Engineer: The target is a bacterial BrnT family toxin, with this sequence: MNFEWDEAKNRANIKKHGVSCNEAATIFADKNILSLPDEEHSEAEERWVSVGISKTLKVLFVAHLSLTPQNGGTIRIFSARKAEPDEERDYAASAVTPENRTA

The starting minibinder is: ESFEEQVRRYENSPDARRTMELIAKRWKGKRARQRGASPAEVAALGLSPAERAEYEALYEKRRPLKVRRVEMAKQQ

Predicted complex (target, then binder):
Amino acid sequence: MNFEWDEAKNRANIKKHGVSCNEAATIFADKNILSLPDEEHSEAEERWVSVGISKTLKVLFVAHLSLTPQNGGTIRIFSARKAEPDEERDYAASAVTPENRTA
Amino acid sequence: ESFEEQVRRYENSPDARRTMELIAKRWKGKRARQRGASPAEVAALGLSPAERAEYEALYEKRRPLKVRRVEMAKQQ
């Protein structure tokens, strides 16, 4: 899986939210990741929102594209921030795996 | 029934599917509010009071699975 982002947007995101796109990318290793389509912005390209735990143990809210197969499964990240409490709760409500899930 | 079988049964259950439907709907309402939609449109897209209560009930039904998974992790 490959990741990309605009570096100017990455710098703005760090200034605004304290979260880098590089850290945001790490949520995609979370087996319990919650992903939903963002229908309000997706007419030509499907936009997604994902909530997951980063490698630094933060629950992050990440806006991204899931690019088509011609891009070899690339995820383009637009923005990231810490998840709000209600979003964290949705993450907990949706995440069910056989093992290794926190309460 | 093993813990793994309980989780598989849940993942294939109407409860799991309904939970995802309610989350998607809650996010639609939230996003509509963020874009400045009318209160009527936000209410139509998001969770009704009955659906919010349903969400909470489904959440509470899952608590035993979450507790057992934490306990199993501690056994390592």
């Amino acid at each position: 899986m490959n990741f990309e982002w605009d570096e100017a947007k990455n710098r703005a995101n760090i200034k605004k939210h304290g979260v880098s796109c590089n850290e945001a990318a790490t949520i995609f290793a979370d087996k319990n990741i919650l992903s939903l389509p963002d229908e309000e912005h997706s007419e030509a390209e499907e936009r997604w929102v994902s909530v997951g735990i980063s490698k630094t143990l933060k629950v992050l809210f990440v806006a991204h594209l899931s690019l088509t197969p011609q891009n070899g499964g690339t995820i383009r990240i637009f923005s990231a921030r810490k998840a709000e409490p209600d979003e964290e709760r949705d993450y907990a409500a949706s995440a069910v795996t056989p093992e290794n899930r926190t309460a | 029934e093993s813990f793994e079988e309980q989780v598989r049964r849940y993942e294939n259950s109407p409860d799991a599917r309904r939970t995802m439907e309610l989350i998607a709907k809650r996010w639609k309402g939230k996003r509509a509010r963020q874009r400045g939609a009318s209160p009527a449109e936000v209410a139509a897209l998001g969770l009704s009071p009955a659906e919010r209560a349903e969400y909470e009930a489904l959440y509470e039904k899952r608590r035993p699975l979450k507790v057992r998974r934490v306990e199993m992790a501690k056994q390592q």

Analyst: Every structure and binding effect discussed here is computed, not measured.

Engineer: In the computational model, does the binder edit K30Y tighten or loosen the complex?

Analyst: It loosens the modelled complex greatly. K30, in the binder's second helix, forms salt bridges with the target's E84, D86 and E87. With tyrosine there, no reliable binding arrangement emerges, probably because a neutral ring cannot replace a positive charge in this acidic cluster. The starting design stays as the template, meaning the best design so far, on which each variant is built.

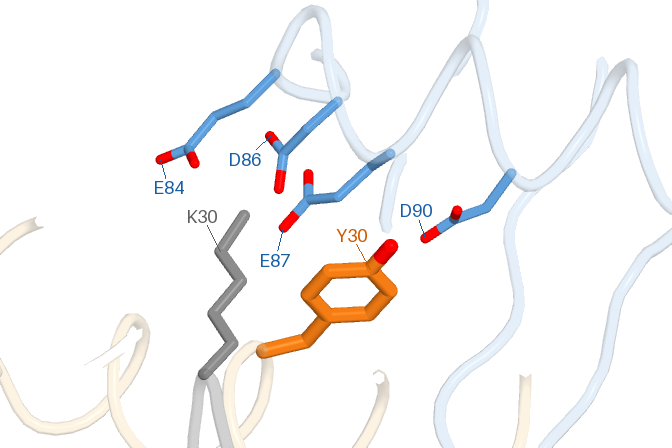
K30Y near target E84, D86, E87 and D90, with the old side chain gray, the new one orange and target residues blue. Throughout, dashed lines are the polar contacts of just the one model drawn; the discussion ignores those that don't recur across predictions.

Engineer: What does Q76Y do to predicted affinity?

Analyst: It leaves it about the same. Position 76 is the binder's final residue, and neither glutamine nor tyrosine keeps a lasting hold on the target. Small changes elsewhere, including a hydrogen bond from binder Y10 to the backbone of target A93, bring no net gain, so Q76 stays.

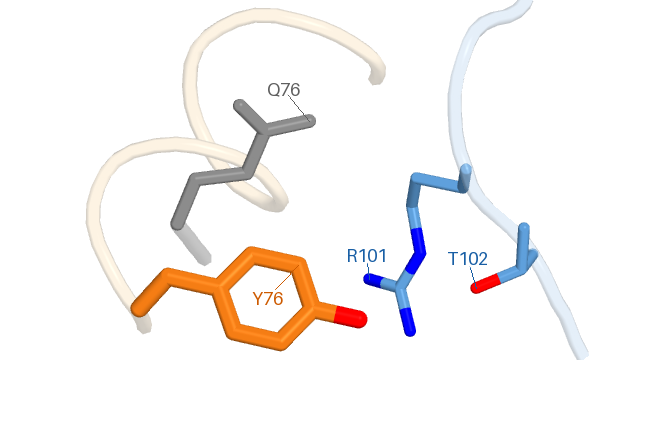
Q76Y with target R101 and T102.

Engineer: How do R26Y and E56D together affect recognition of the target?

Analyst: Predicted recognition suffers badly, and both are dropped. In the template, R26 in the second helix forms salt bridges with target D86 and D90, while E56 in the fourth pairs with target R89. The variant has no dependable placement. Tyrosine removes a charge and aspartate shortens a reach, so either could be responsible.

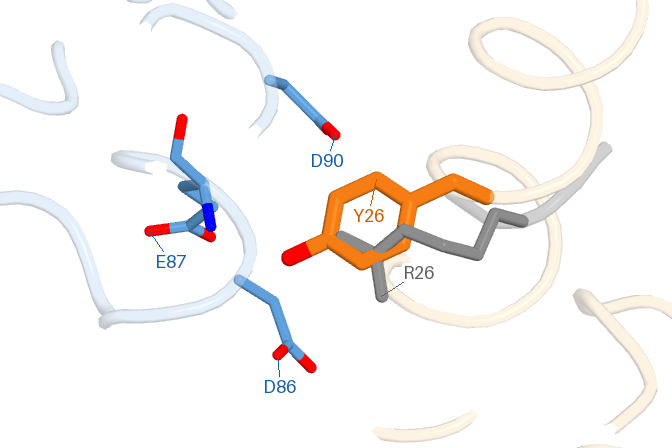
R26Y beside target D86, D90 and E87.

Engineer: Is the variant with E11M and Y59S a stronger binder than the template?

Analyst: No, it is predicted to be weaker, so neither is kept. E11 in the first helix rests against target V96, and Y59 in the fourth lies against target R89 and A93. The model cannot place the variant with confidence. Serine gives up the ring's broad surface, a plausible cost, but methionine's effect cannot be separated out.

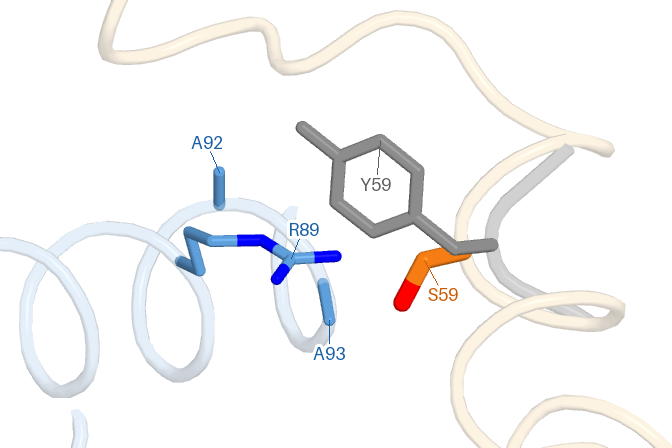
Y59S with target R89, A92 and A93.

Engineer: Do T19W and Y59W tighten or loosen the complex?

Analyst: Neither; the modelled complex is about as tight, and the template stands. T19 in the second helix touches target A93, while W19 also reaches D90 and hydrogen-bonds to S94. W59 keeps the contact with target R89 but loses A93, and the binder settles a little differently. The gains and losses may cancel.

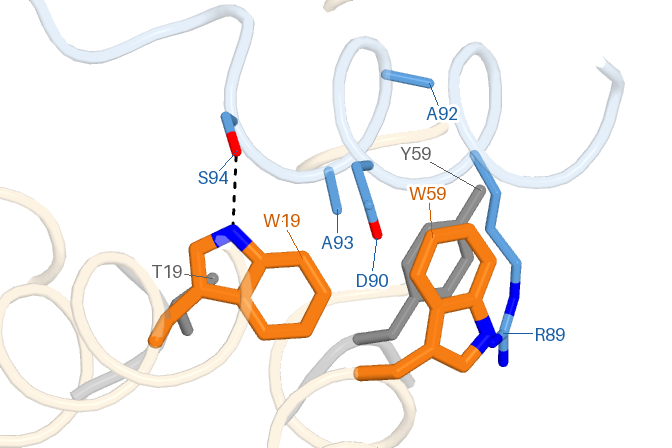
T19W and Y59W near target R89, D90, A92, A93 and S94.

Engineer: What happens to affinity with R31Y?

Analyst: Predicted affinity hardly moves. R31 in the second helix forms a salt bridge with target D38, whereas tyrosine only grazes target E40. R31 stays, but its charge pair appears dispensable in a way that those of its neighbour K30 do not.

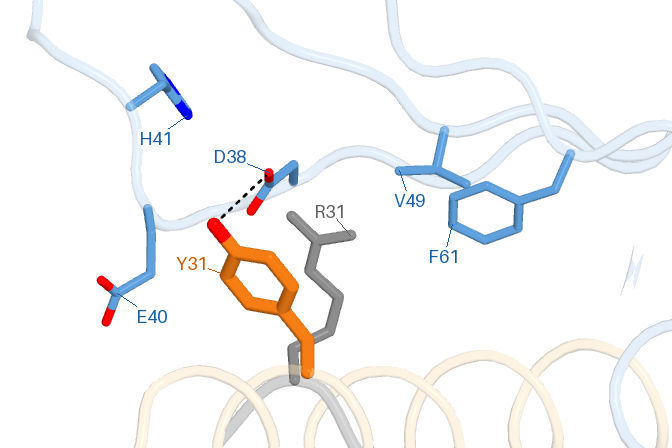
R31Y with target D38, E40, H41, V49 and F61.

Engineer: What is the effect of Y55F on recognition?

Analyst: Recognition suffers in the model, so tyrosine stays. Y55 in the fourth helix hydrogen-bonds to target D90, and without it the binder's position becomes uncertain. Phenylalanine lacks only the hydroxyl, which suggests that this bond to the aspartate matters and the ring alone is not enough.

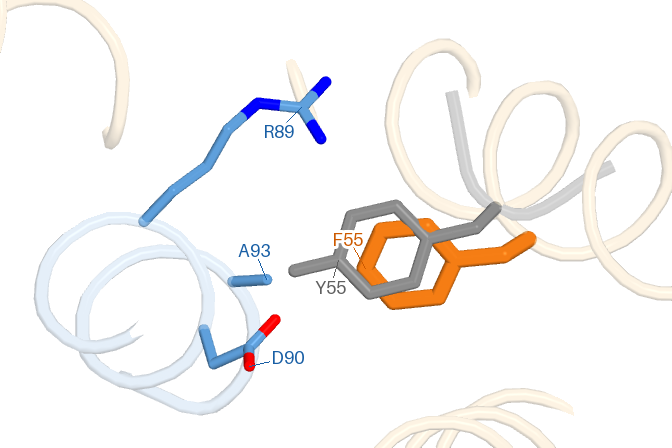
Y55F beside target R89, D90 and A93.

Engineer: Does R35K make a stronger binder than the template?

Analyst: No, the prediction is equivalent. At this site in the second helix, neither arginine nor lysine engages the target consistently, and the positive charge is preserved. R35 remains.

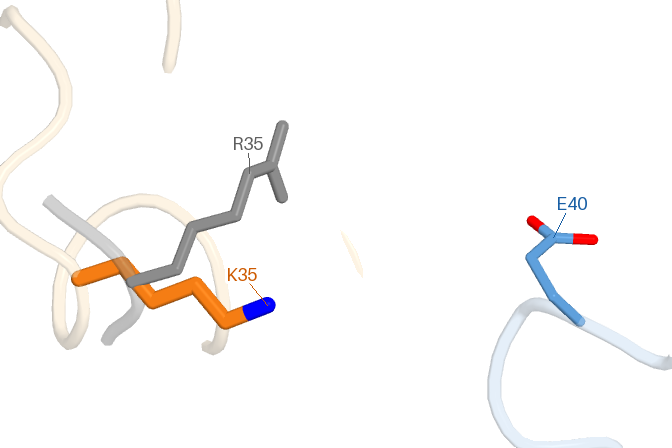
R35K near target E40.

Engineer: Does K28Q tighten or loosen the modelled complex?

Analyst: Neither; it is essentially unchanged. K28, also in the second helix, just brushes target E40, and glutamine makes no persistent contact. So marginal an encounter probably leaves little to lose. The edit is not adopted.

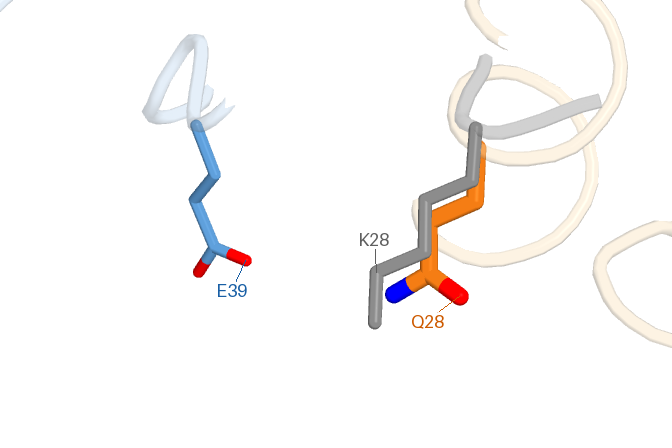
K28Q near target E39.

Engineer: What does N12Q do to affinity?

Analyst: It raises predicted affinity, and this variant becomes the template. Neither amide side chain holds onto the target from this spot in the first helix, so direct contacts do not explain the result. Elsewhere, binder W27 gains contact with target F61, and Y55 with target A93, though the latter also appears in variants that bring no gain. Glutamine generally suits helices better than asparagine, so it might steady the binder.

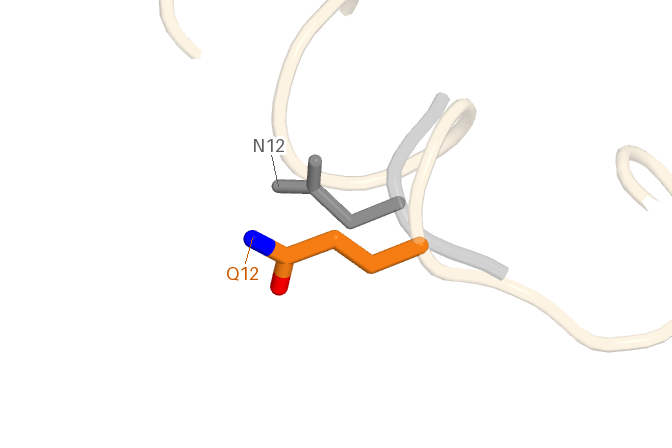
N12Q, with no target residue close enough to be drawn.

Engineer: How does I23K affect recognition?

Analyst: Predicted recognition suffers severely, and I23 stays. From the second helix, isoleucine nestles against target D90 and S94; with lysine, the model finds no trustworthy arrangement. A nearby aspartate might seem to invite a positive charge, but this site probably needs close nonpolar packing, and burying a charge is costly.

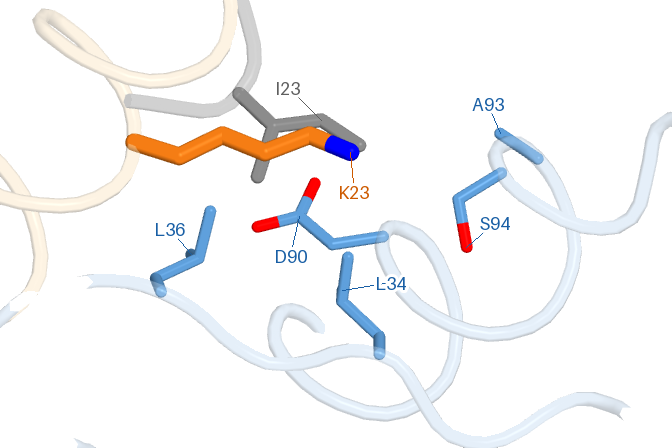
I23K among target L34, L36, D90, A93 and S94.

Engineer: Is the variant with Q6H and Q34K stronger than the template?

Analyst: No, it is predicted to be equivalent, and neither edit is kept. Q6 in the first helix touches target P98 and hydrogen-bonds to the backbone of E99, contacts that histidine loses. In the second helix, the previously unengaged position 34 gains a salt bridge with target E84. The binder also repositions and loses the pairing of its E4 with target K31, so these changes may offset one another.

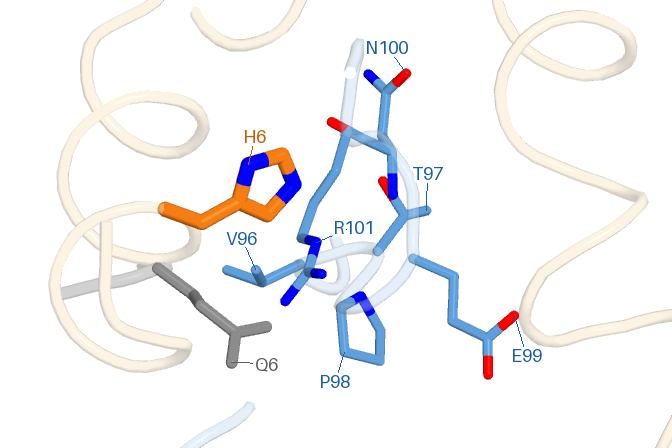
Q6H beside the target stretch from V96 to R101.

Engineer: Does L65H tighten or loosen the complex?

Analyst: Neither, according to the model, so L65 remains. Leucine here in the fourth helix has no regular partner on the target, while histidine reaches T97. Meanwhile binder W27 loses target F61, and R62 loses its hydrogen bond to the backbone of target A93. The new contact may simply be traded for old ones.

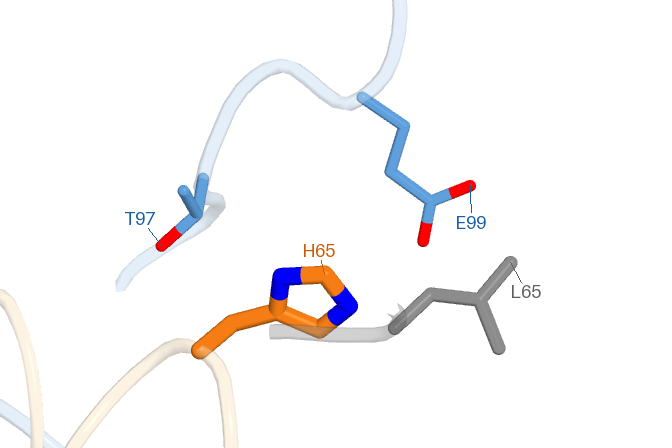
L65H with target T97 and E99.

Engineer: What do R62H and V70L do to affinity?

Analyst: They raise predicted affinity, and both enter the template. Both sit in the fourth helix. R62 hydrogen-bonds to the backbone of target A93 and A95 and touches S94, all of which histidine gives up. V70 has no stable contact, but the longer leucine meets target Y91. The binder reseats, with its Y10 bonding to the backbone of target A93 while V7 and Y10 leave target V96. Nonpolar contact with Y91 could help, as could the new seating, but neither edit can be credited alone.

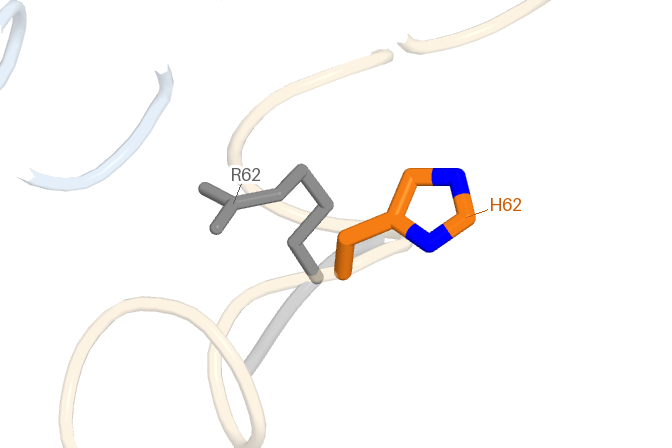
R62H, with no target residue near enough to be shown.

Engineer: How does K66L affect recognition?

Analyst: Predicted recognition improves, and L66 joins the template. K66 in the fourth helix lies against target A92 and A93, and leucine retains only A93. Alanines offer no partner for a charge, so a nonpolar, helix-friendly residue probably fits better. Other contacts rearrange too: binder Y10 settles against target A93 as T19 and Y59 leave it, R35 meets target E39, and Y55 meets target R89.

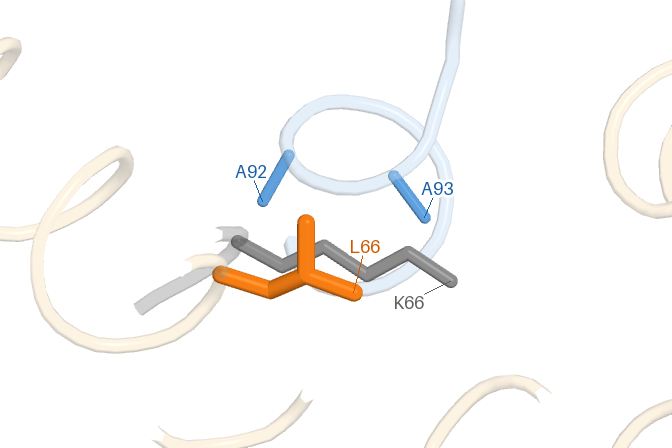
K66L beside target A92 and A93.

Engineer: Do R26W and L70Y make a stronger binder than the template?

Analyst: No, the variant is predicted to be weaker, and both are discarded. W26 hydrogen-bonds to target D86 but lacks arginine's salt bridges with D86 and D90. L70 lies against target E88 and Y91, while Y70 touches V59, Y91 and A92 and hydrogen-bonds to E88. Binder Y10 and I23 also lose target A93. The missing charge may outweigh the added contacts, which would fit the earlier variant containing R26Y, but neither variant changes position 26 alone.

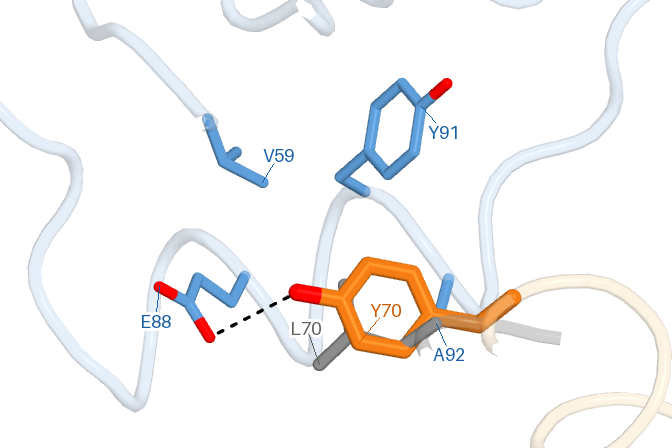
L70Y with target V59, E88, Y91 and A92.

Engineer: Does Q76W tighten or loosen the complex?

Analyst: Neither; the modelled complex is much the same, so Q76 stays. In this template, glutamine rests against target L57, which tryptophan only skims. As with tyrosine earlier, a large ring at the chain's end seems to find no useful foothold.

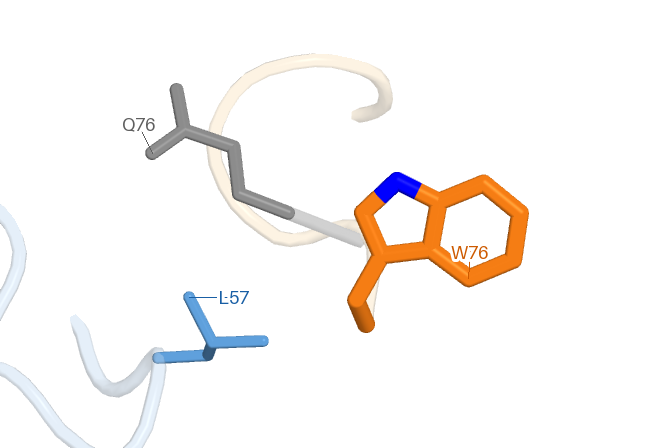
Q76W near target L57.

Engineer: Which design is best overall?

Analyst: The one carrying N12Q, R62H, K66L and V70L. It is predicted to bind far better than the starting design, and the model is confident of its interface.

Its sequence is: ESFEEQVRRYEQSPDARRTMELIAKRWKGKRARQRGASPAEVAALGLSPAERAEYEALYEKHRPLLVRRLEMAKQQ

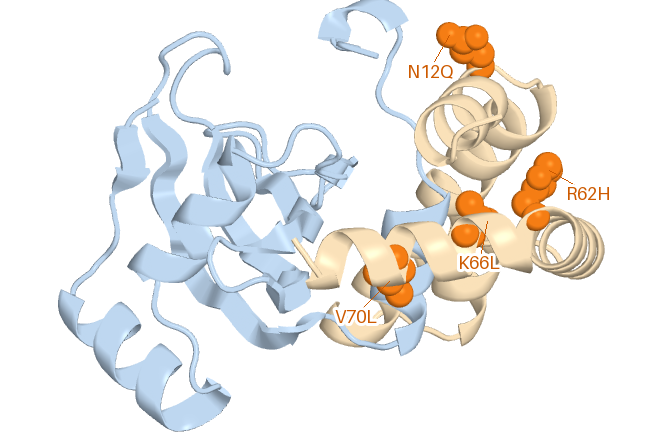
The whole final complex, with the target pale blue, the binder pale orange and side chains that differ from the start as orange spheres.

Engineer: What does this target want from a binder?

Analyst: The predictions favor positive charge facing the target's acidic patch, with nonpolar packing alongside. Binder K30 pairs with target E84, D86 and E87, and R26 with D86 and D90, though the case for R26 rests on combined edits. Binder I23 supplies a nonpolar side chain against target D90 and A93, and M20 covers target L34 and S94. Binder W27 lies against target L36, V49, V51 and F61 and hydrogen-bonds to D90, but no variant tests W27 or M20.

In the fourth helix, the predictions favor tyrosine at 55 for its hydroxyl bond to target D90, and leucine at 66 against target A93. The best design also has E56 and an aromatic ring at 59 facing target R89, and L70 against target E88 and Y91, introduced together with H62. Glutamine is favored at binder position 12, apparently for indirect reasons.

The edits to avoid, on these predictions, are tyrosine in place of the charge at 30, lysine at 23 and removal of the hydroxyl at 55. Aromatic replacements at 26 and serine at 59 are also suspect. The substitutions tried at 28, 31, 35, 65 and 76 change little, and extra contacts alone do not ensure better predicted binding.